# Mutating a nanobody against the CutA1 surface

The target was CutA1, a divalent ion tolerance protein from Methanobacteriaceae.

Target sequence: MYSMVYITTSGGEESKKIAKTLLKEKLVACANIINNMESIYWWEGKLEEDVESILLVKTRSELVDKVIDKVREIHSYQTPCALEIQIKKGSPDYLAWLDDSLLK

Starting nanobody: EVQLQASGGGLVQPGGSLRLSCAASGITVSDYIMSWYRQAPGKQREVVATIARSGTTHYQDSVEGRFTISRDMAKNTVYLQMNSLKPEDTAVYFCNAFKDFADGENYWGQGTQVTVSS

Computed backbone of the complex, before any changes:
């Protein structure tokens, strides 16, 4: 089983820092970064608007807890968004590469 | 020189079985992601089954439950057991060895024809 983890960050530099840490520890096989994401959310009773970055990573489902733990450890936010999205299907060759790129 | 020799194709009736073999030389099959691809006339080449270096297997939906990829380390050979064959399985089947996207090592065997018809 494989999963994406959806992570929001303060910006592209934070997304790169987190992505590189996760990749170096072989907790994820790859990372996609999408900058300039408009974010609107409730925080401490107020409606906030920010420009953020999306960090999408792909990993084996049993590694997701370790990914989330690492993100919480190094993320600049006190309560970061890090959510699992299960991958139901993928091309066999891509999934095999994904598996081989991760911690045994 | 790396060579992947695919064999075992042929003509079979619907519901029949075939076993394809991919004998490798110049590489060790467990060091590579090994795949079977197929291409029908006028269609794009598609991956059918893959075995990761870890031994984990992955299948295209249309063949899952009917096809089994395996490898024999002593013979340095990858197999595709094809059961419950259907006319839509008719294609040229290719063996592939791939290490990763960064490495550039990507080897293809010659195809072996599988024809499923009554």
């Amino acid at each position: 089983m494989y999963s994406m983890v959806y992570i929001t960050t303060s910006g592209g530099e934070e997304s790169k820092k987190i992505a590189k840490t996760l990749l170096k520890e072989k907790l994820v096989a790859c990372a996609n970064i999408i900058n300039n994401m408009e974010s609107i959310y409730w925080w401490e009773g107020k409606l906030e608007e920010d420009v953020e970055s999306i960090l999408l990573v792909k990993t084996r489902s049993e590694l997701v807890d370790k990914v989330i733990d690492k993100v919480r450890e190094i993320h600049s936010y006190q309560t970061p968004c890090a959510l699992e999205i299960q991958i139901k299907k993928g091309s066999p060759d891509y999934l095999a590469w994904l598996d081989d790129s991760l911690l045994k | 020189e790396v060579q992947l020799q695919a064999s075992g194709g042929g003509l079979v009736q619907p519901g029949g079985s075939l076993r394809l073999s991919c004998a490798a030389s110049g590489i060790t099959v467990s060091d590579y992601i090994m795949s079977w691809y197929r291409q029908a006339p006028g269609k794009q080449r598609e991956v059918v089954a893959t075995i990761a270096r870890s031994g984990t297997t992955h299948y295209q939906d249309s063949v899952e439950g009917r096809f089994t990829i395996s490898r024999d380390m002593a013979k340095n050979t990858v197999y595709l057991q094809m059961n419950s064959l259907k006319p839509e399985d008719t294609a040229v089947y290719f063996c592939n060895a791939f290490k990763d996207f960064a490495d550039g090592e990507n080897y293809w065997g010659q195809g072996t024809q599988v024809t499923v018809s009554s």

The site centered on a helical stretch of the target, P92 to D100, flanked by Y2 and K89. It mixed acidic side chains (D93, D99, D100) with nonpolar ones (P92, L95, A96, W97). All three nanobody CDR loops and part of the framework met this surface. Residues are numbered sequentially along each chain, without an antibody numbering scheme.

Every structure and effect described here was computed, and none was checked in the laboratory. Each candidate was made from, and compared with, the parent sequence, meaning the best design up to that point. Mutations always refer to the nanobody.

## S54D and Y59K

In CDR2, S54 hydrogen-bonded to target D99 and, through its backbone, to target D100. Y59 only grazed target P92.

The candidate was a poorer predicted binder and was dropped. No reliable placement emerged, but an aspartate beside the target's aspartates would plausibly be repelled.

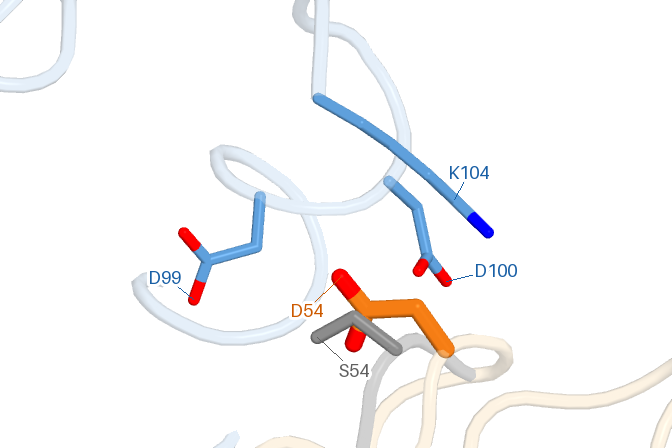
S54D near target D99, D100 and K104, with the old side chain gray, the new one orange and target residues blue. Each close-up shows one of several predicted models, with close polar atoms joined by dashes; the text counts only contacts that most of the models share.

## R53K and D100G

R53 in CDR2 packed against target D100, forming a salt bridge and a backbone hydrogen bond. The nanobody's own D100, in CDR3, brushed target W97.

The predicted effect was negative, and the pose was uncertain. Lysine kept the positive charge while glycine may have loosened CDR3, but the cause remained unresolved.

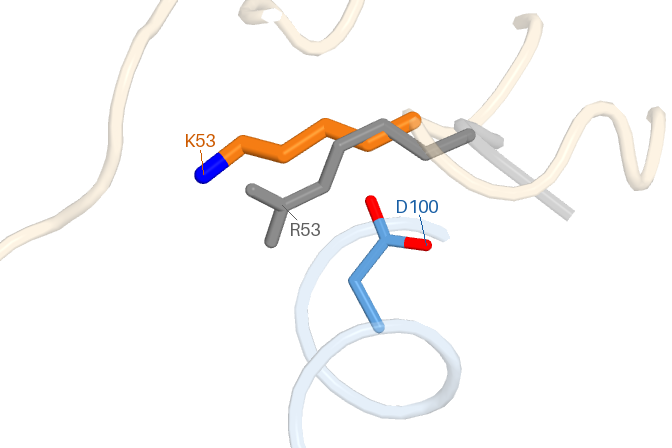
R53K beside target D100.

## I33L, H58N and Y59F

I33 in CDR1 rested on target A96 and W97. H58 in CDR2 hydrogen-bonded to target Y2 and lay against Y2, P92, L95 and A96, while Y59 skimmed P92.

These mutations were predicted to destabilize the complex and were discarded. No trustworthy structure resulted, though asparagine would probably cover less of that nonpolar patch than a ring.

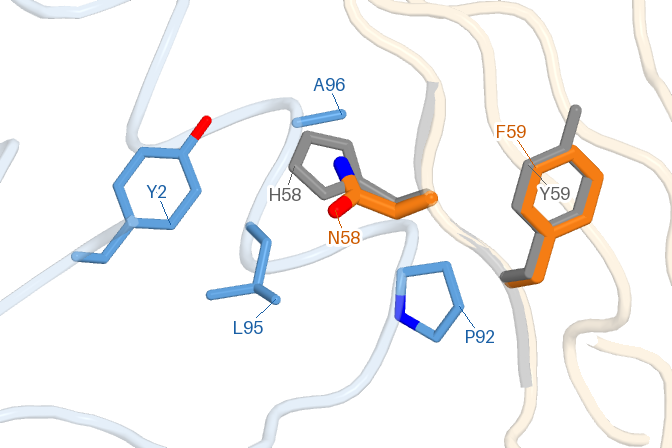
H58N and Y59F, overlaid on the parent's pose, with target Y2, P92, L95 and A96.

## T56E and D100Y

T56 in CDR2 lightly touched target Y2 and D99, and nanobody D100 lay at the edge of target W97.

This pair gave a poorer predicted binder, with no dependable pose, so the parent sequence stayed. Glutamate may have been unwelcome so near target D99.

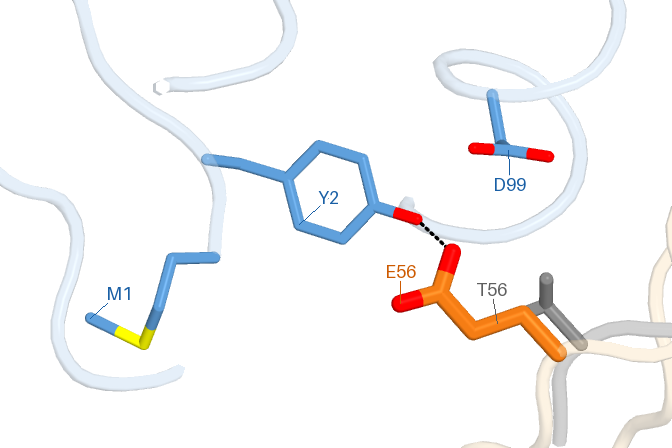
T56E with target M1, Y2 and D99.

## R53I and H58F

Both CDR2 residues made polar contacts: R53 a salt bridge to target D100, and H58 a hydrogen bond to target Y2.

The predicted effect was strongly positive, and the candidate became the parent sequence. I53 kept the packing and backbone hydrogen bond to target D100, while F58 covered target Y2, P92, L95 and A96. The salt bridge and the Y2 hydrogen bond disappeared, as did the bond from S54 to target D99. Nonpolar packing apparently outweighed these losses, although neither mutation was tried alone.

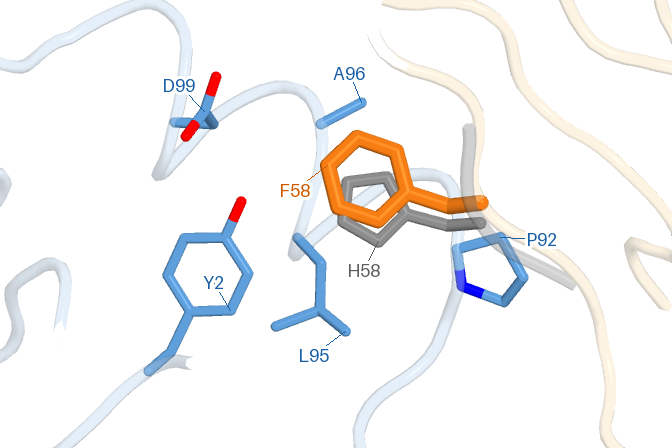
H58F among target Y2, P92, L95, A96 and D99.

## K99L and N106H

Neither of these CDR3 residues had a persistent contact with the target.

Predicted binding was essentially unchanged, and the pair was not kept. L99 just reached target W97 and H106 made no lasting contact, which probably left little to gain or lose.

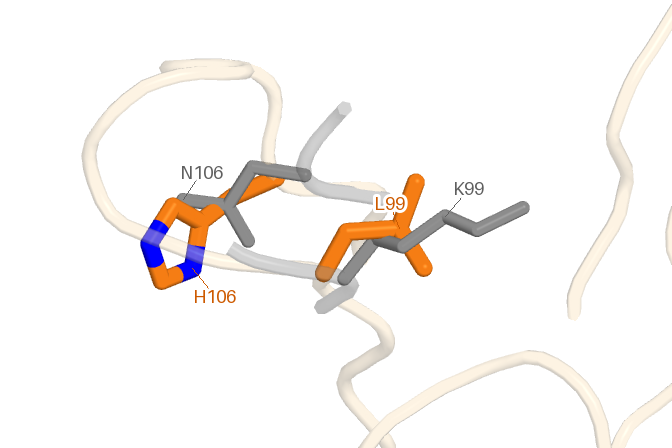
K99L and N106H, with no target residue close enough to show.

## T50Y, S54K and F58W

In CDR2, T50 packed on target P92 and D93 and hydrogen-bonded to the D93 backbone. The S54 backbone bonded to target D100, and F58 covered the patch beside target Y2.

The candidate was a much poorer predicted binder and was rejected. Its placement was unreliable, but all three side chains had grown and may have crowded a close-fitting surface.

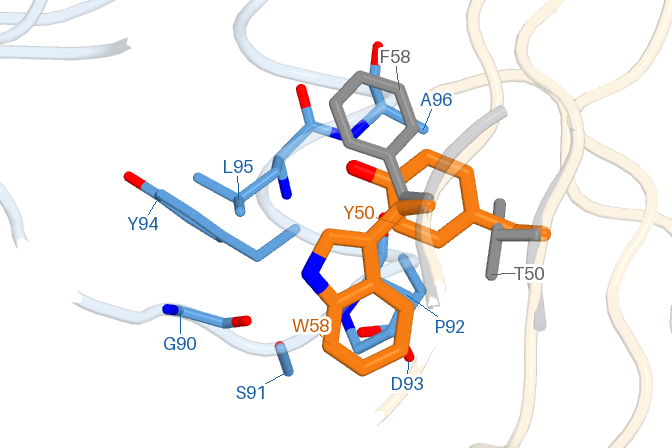
T50Y and F58W, overlaid on the parent's pose, with target residues G90 through A96.

## I33V, S35K, T56N and F101Y

I33 lay on target A96 and W97, and F101 in CDR3 on target Y94 and W97. S35 in CDR1 and T56 grazed target D93 and D99, respectively.

Together the mutations were predicted to destabilize the complex severely, leaving no credible pose, and none was retained. Lysine may have been too long for position 35, despite the nearby acid.

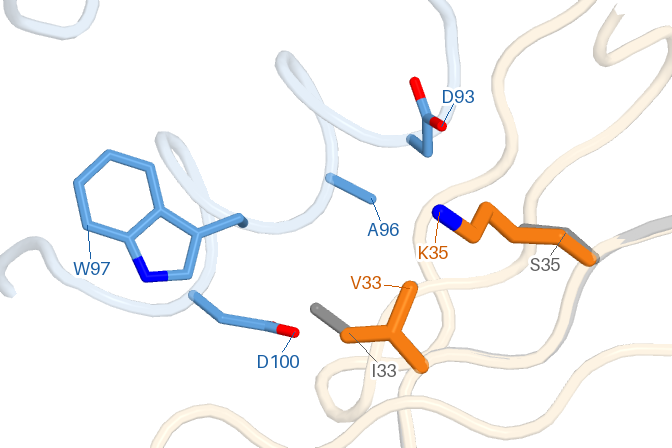
I33V and S35K, overlaid on the parent's pose, with target D93, A96, W97 and D100.

## I33P, S54R and F101S

I33 and F101 both packed against target W97, while the S54 backbone bonded to target D100.

Here the predicted effect was strongly negative, and the parent sequence stood. The pose was unresolved, though proline could have distorted CDR1 and serine would offer W97 little nonpolar surface.

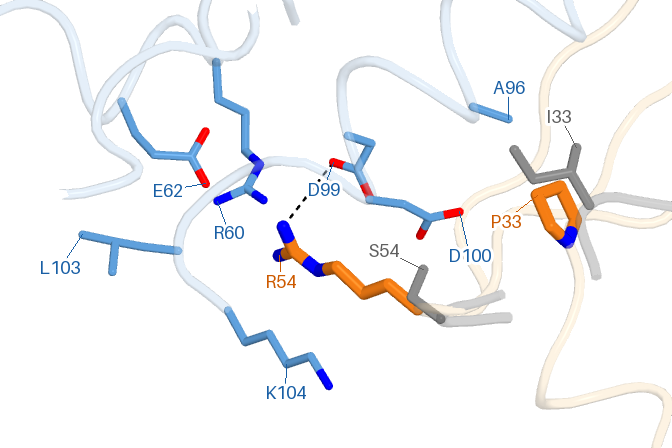
S54R and I33P with nearby target residues, including A96, D99 and D100.

## S35A, I53R, T56E and F101Y

S35 and T56 made marginal contacts with target D93 and D99. I53 packed on target D100, and F101 on target Y94 and W97.

The result was a poorer predicted binder, which was set aside. R53 regained its salt bridge, Y101 packed as before, and E56 stayed near target D99. A35 lost touch with target D93, F98 gained packing there, and the T50 hydrogen bond moved to the target P92 backbone. The restored salt bridge was evidently insufficient, perhaps offset by the added acid.

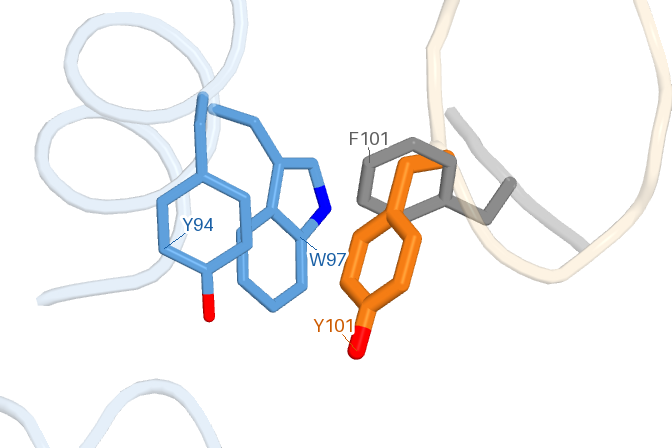
F101Y against target Y94 and W97.

## I33F, Y59L and F101W

I33 and F101 flanked target W97, and Y59 had only a glancing contact with target P92.

The mutations were predicted to destabilize the complex and were not adopted. F33 additionally reached target D100, W101 and F98 gained contact with target D93, and L59 remained peripheral. However, I53 stopped packing on target D100, suggesting that the larger rings disturbed the existing fit.

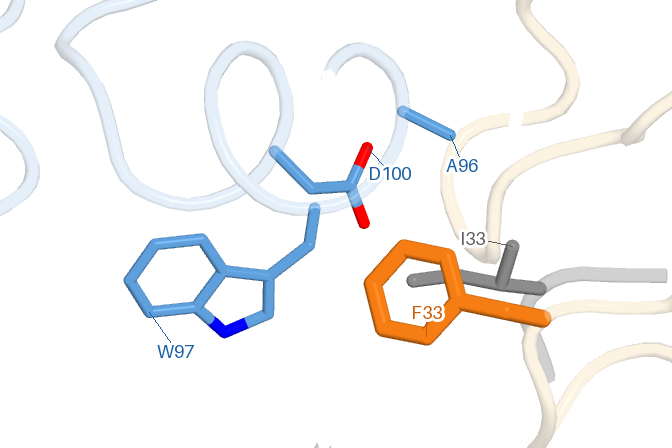
I33F beside target A96, W97 and D100.

## K99L, F101P, A102R and G104E

Of these CDR3 residues, only F101 steadily touched the target, at Y94 and W97.

This candidate was a better predicted binder and became the parent sequence. P101 preserved that packing, and F98 gained contact with target D93. L99 brushed target W97, R102 brushed target C30 and W97, and E104 made no lasting contact. Proline may have steadied the loop, but its share could not be isolated.

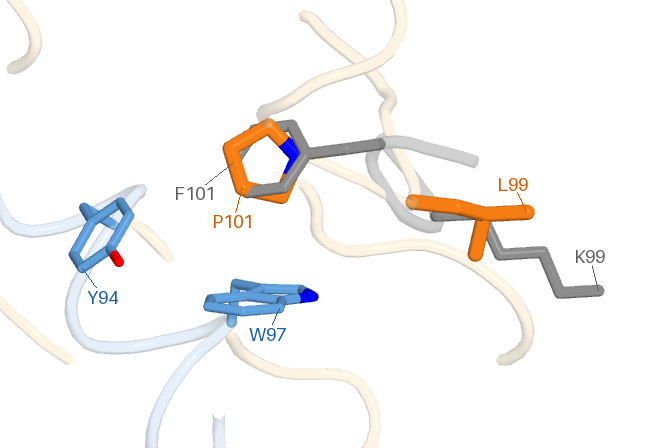
F101P and K99L near target Y94 and W97.

## I33A, Y59N and F98Y

I33 packed on target A96 and W97, Y59 skimmed target P92, and F98 in CDR3 leaned on target D93.

The predicted effect was negative, so the candidate was dropped. Y98 added a hydrogen bond to the target D93 backbone, framework D61 packed on target K89, and N59 stayed marginal. A33 lost steady contact altogether, probably costing more than those additions supplied.

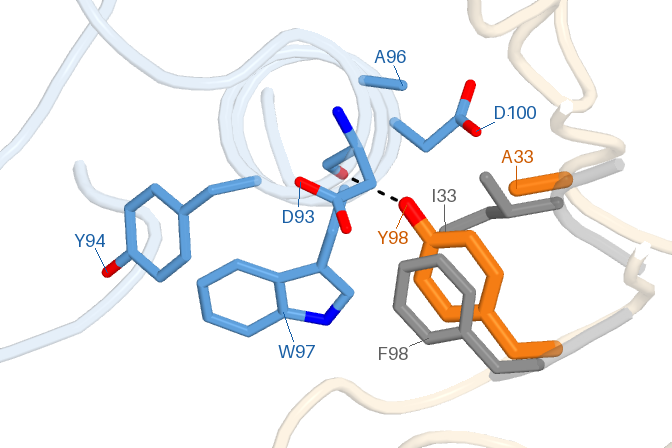
F98Y and I33A with target D93, Y94, A96, W97 and D100.

## S35K and L99Y

S35 lightly touched target D93, and L99 lightly touched target W97.

A much poorer predicted binder resulted, and it was discarded. As with the earlier S35K candidate, no convincing pose was found, again hinting at too little room for lysine, although tyrosine may have contributed.

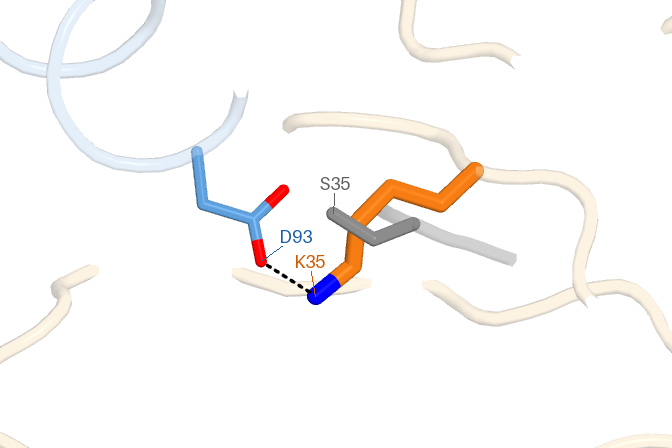
S35K beside target D93.

## T56K, D100N and N106Q

T56 grazed target D99. In CDR3, nanobody D100 grazed target W97, and N106 had no steady partner.

These mutations were predicted to stabilize the complex and entered the parent sequence. K56 formed a salt bridge with target D99 and a hydrogen bond to target Y2, despite lying near the positive target R60. N100 and Q106 added no contacts. Lysine was thus the likeliest contributor, though removing an acid near an acidic surface may also have helped.

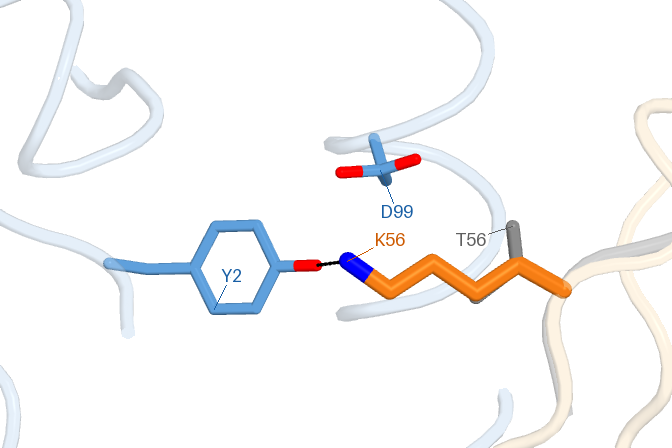
T56K with target Y2 and D99.

## S54V and L99D

S54 now hydrogen-bonded to target D100 through both its backbone and its side chain, while L99 brushed target W97.

The predicted effect was negative, and the parent sequence was retained. V54 kept the backbone bond and packed on target D100, but lacked the hydroxyl for the other bond. Nanobody D99 still brushed target W97, adding a charge that probably suited the ring poorly.

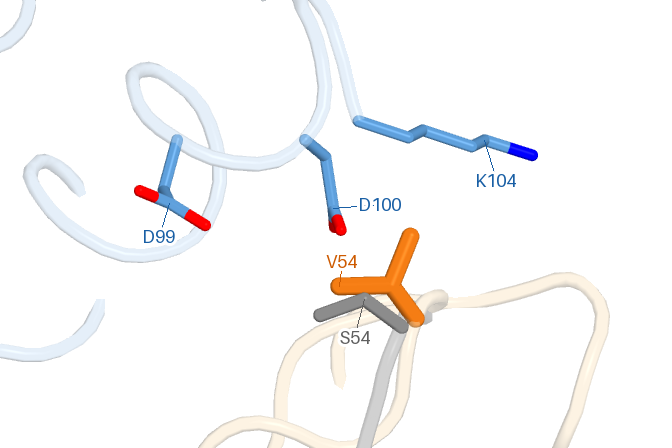
S54V near target D99, D100 and K104.

## The resulting design

The best design carried R53I, T56K, H58F, K99L, D100N, F101P, A102R, G104E and N106Q. It was a much better predicted binder than the starting nanobody, with a confidently modelled interface.

Final nanobody: EVQLQASGGGLVQPGGSLRLSCAASGITVSDYIMSWYRQAPGKQREVVATIAISGKTFYQDSVEGRFTISRDMAKNTVYLQMNSLKPEDTAVYFCNAFLNPRDEEQYWGQGTQVTVSS

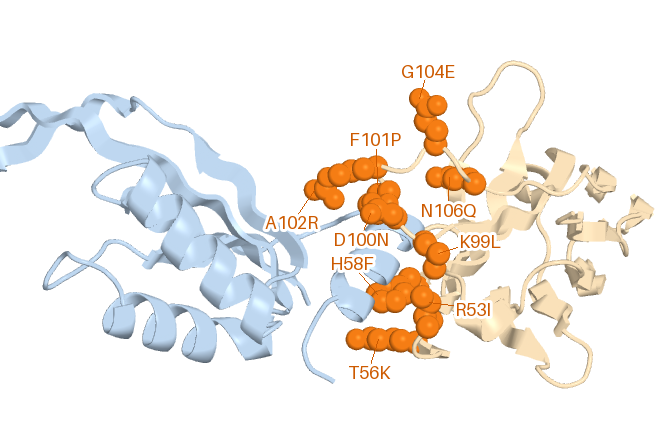
The final complex, with the target pale blue, the nanobody pale orange and mutated side chains as orange spheres.

## What the target wants from a binder

The predictions favored closely fitted nonpolar contacts along the target helix. Nanobody F58 covered target Y2, P92, L95 and A96, while I33, F98 and P101 surrounded target W97. I53 met target D100 without needing a salt bridge.

Polar groups were favored in particular places: lysine at nanobody position 56 for target D99 and Y2, and a small hydroxyl side chain at 54 for target D100. Nanobody Y37 and T50 hydrogen-bonded to target D93, V47 and A52 added packing, and D61 paired with target K89. Of those five, only T50 was varied.

The predictions disfavored candidates with acids at nanobody positions 54 or 56, long side chains at 35 or 54, bulkier rings at 50 and 58, or any tested replacement of I33. Because mutations always came in groups, these preferences remain inferences about individual positions.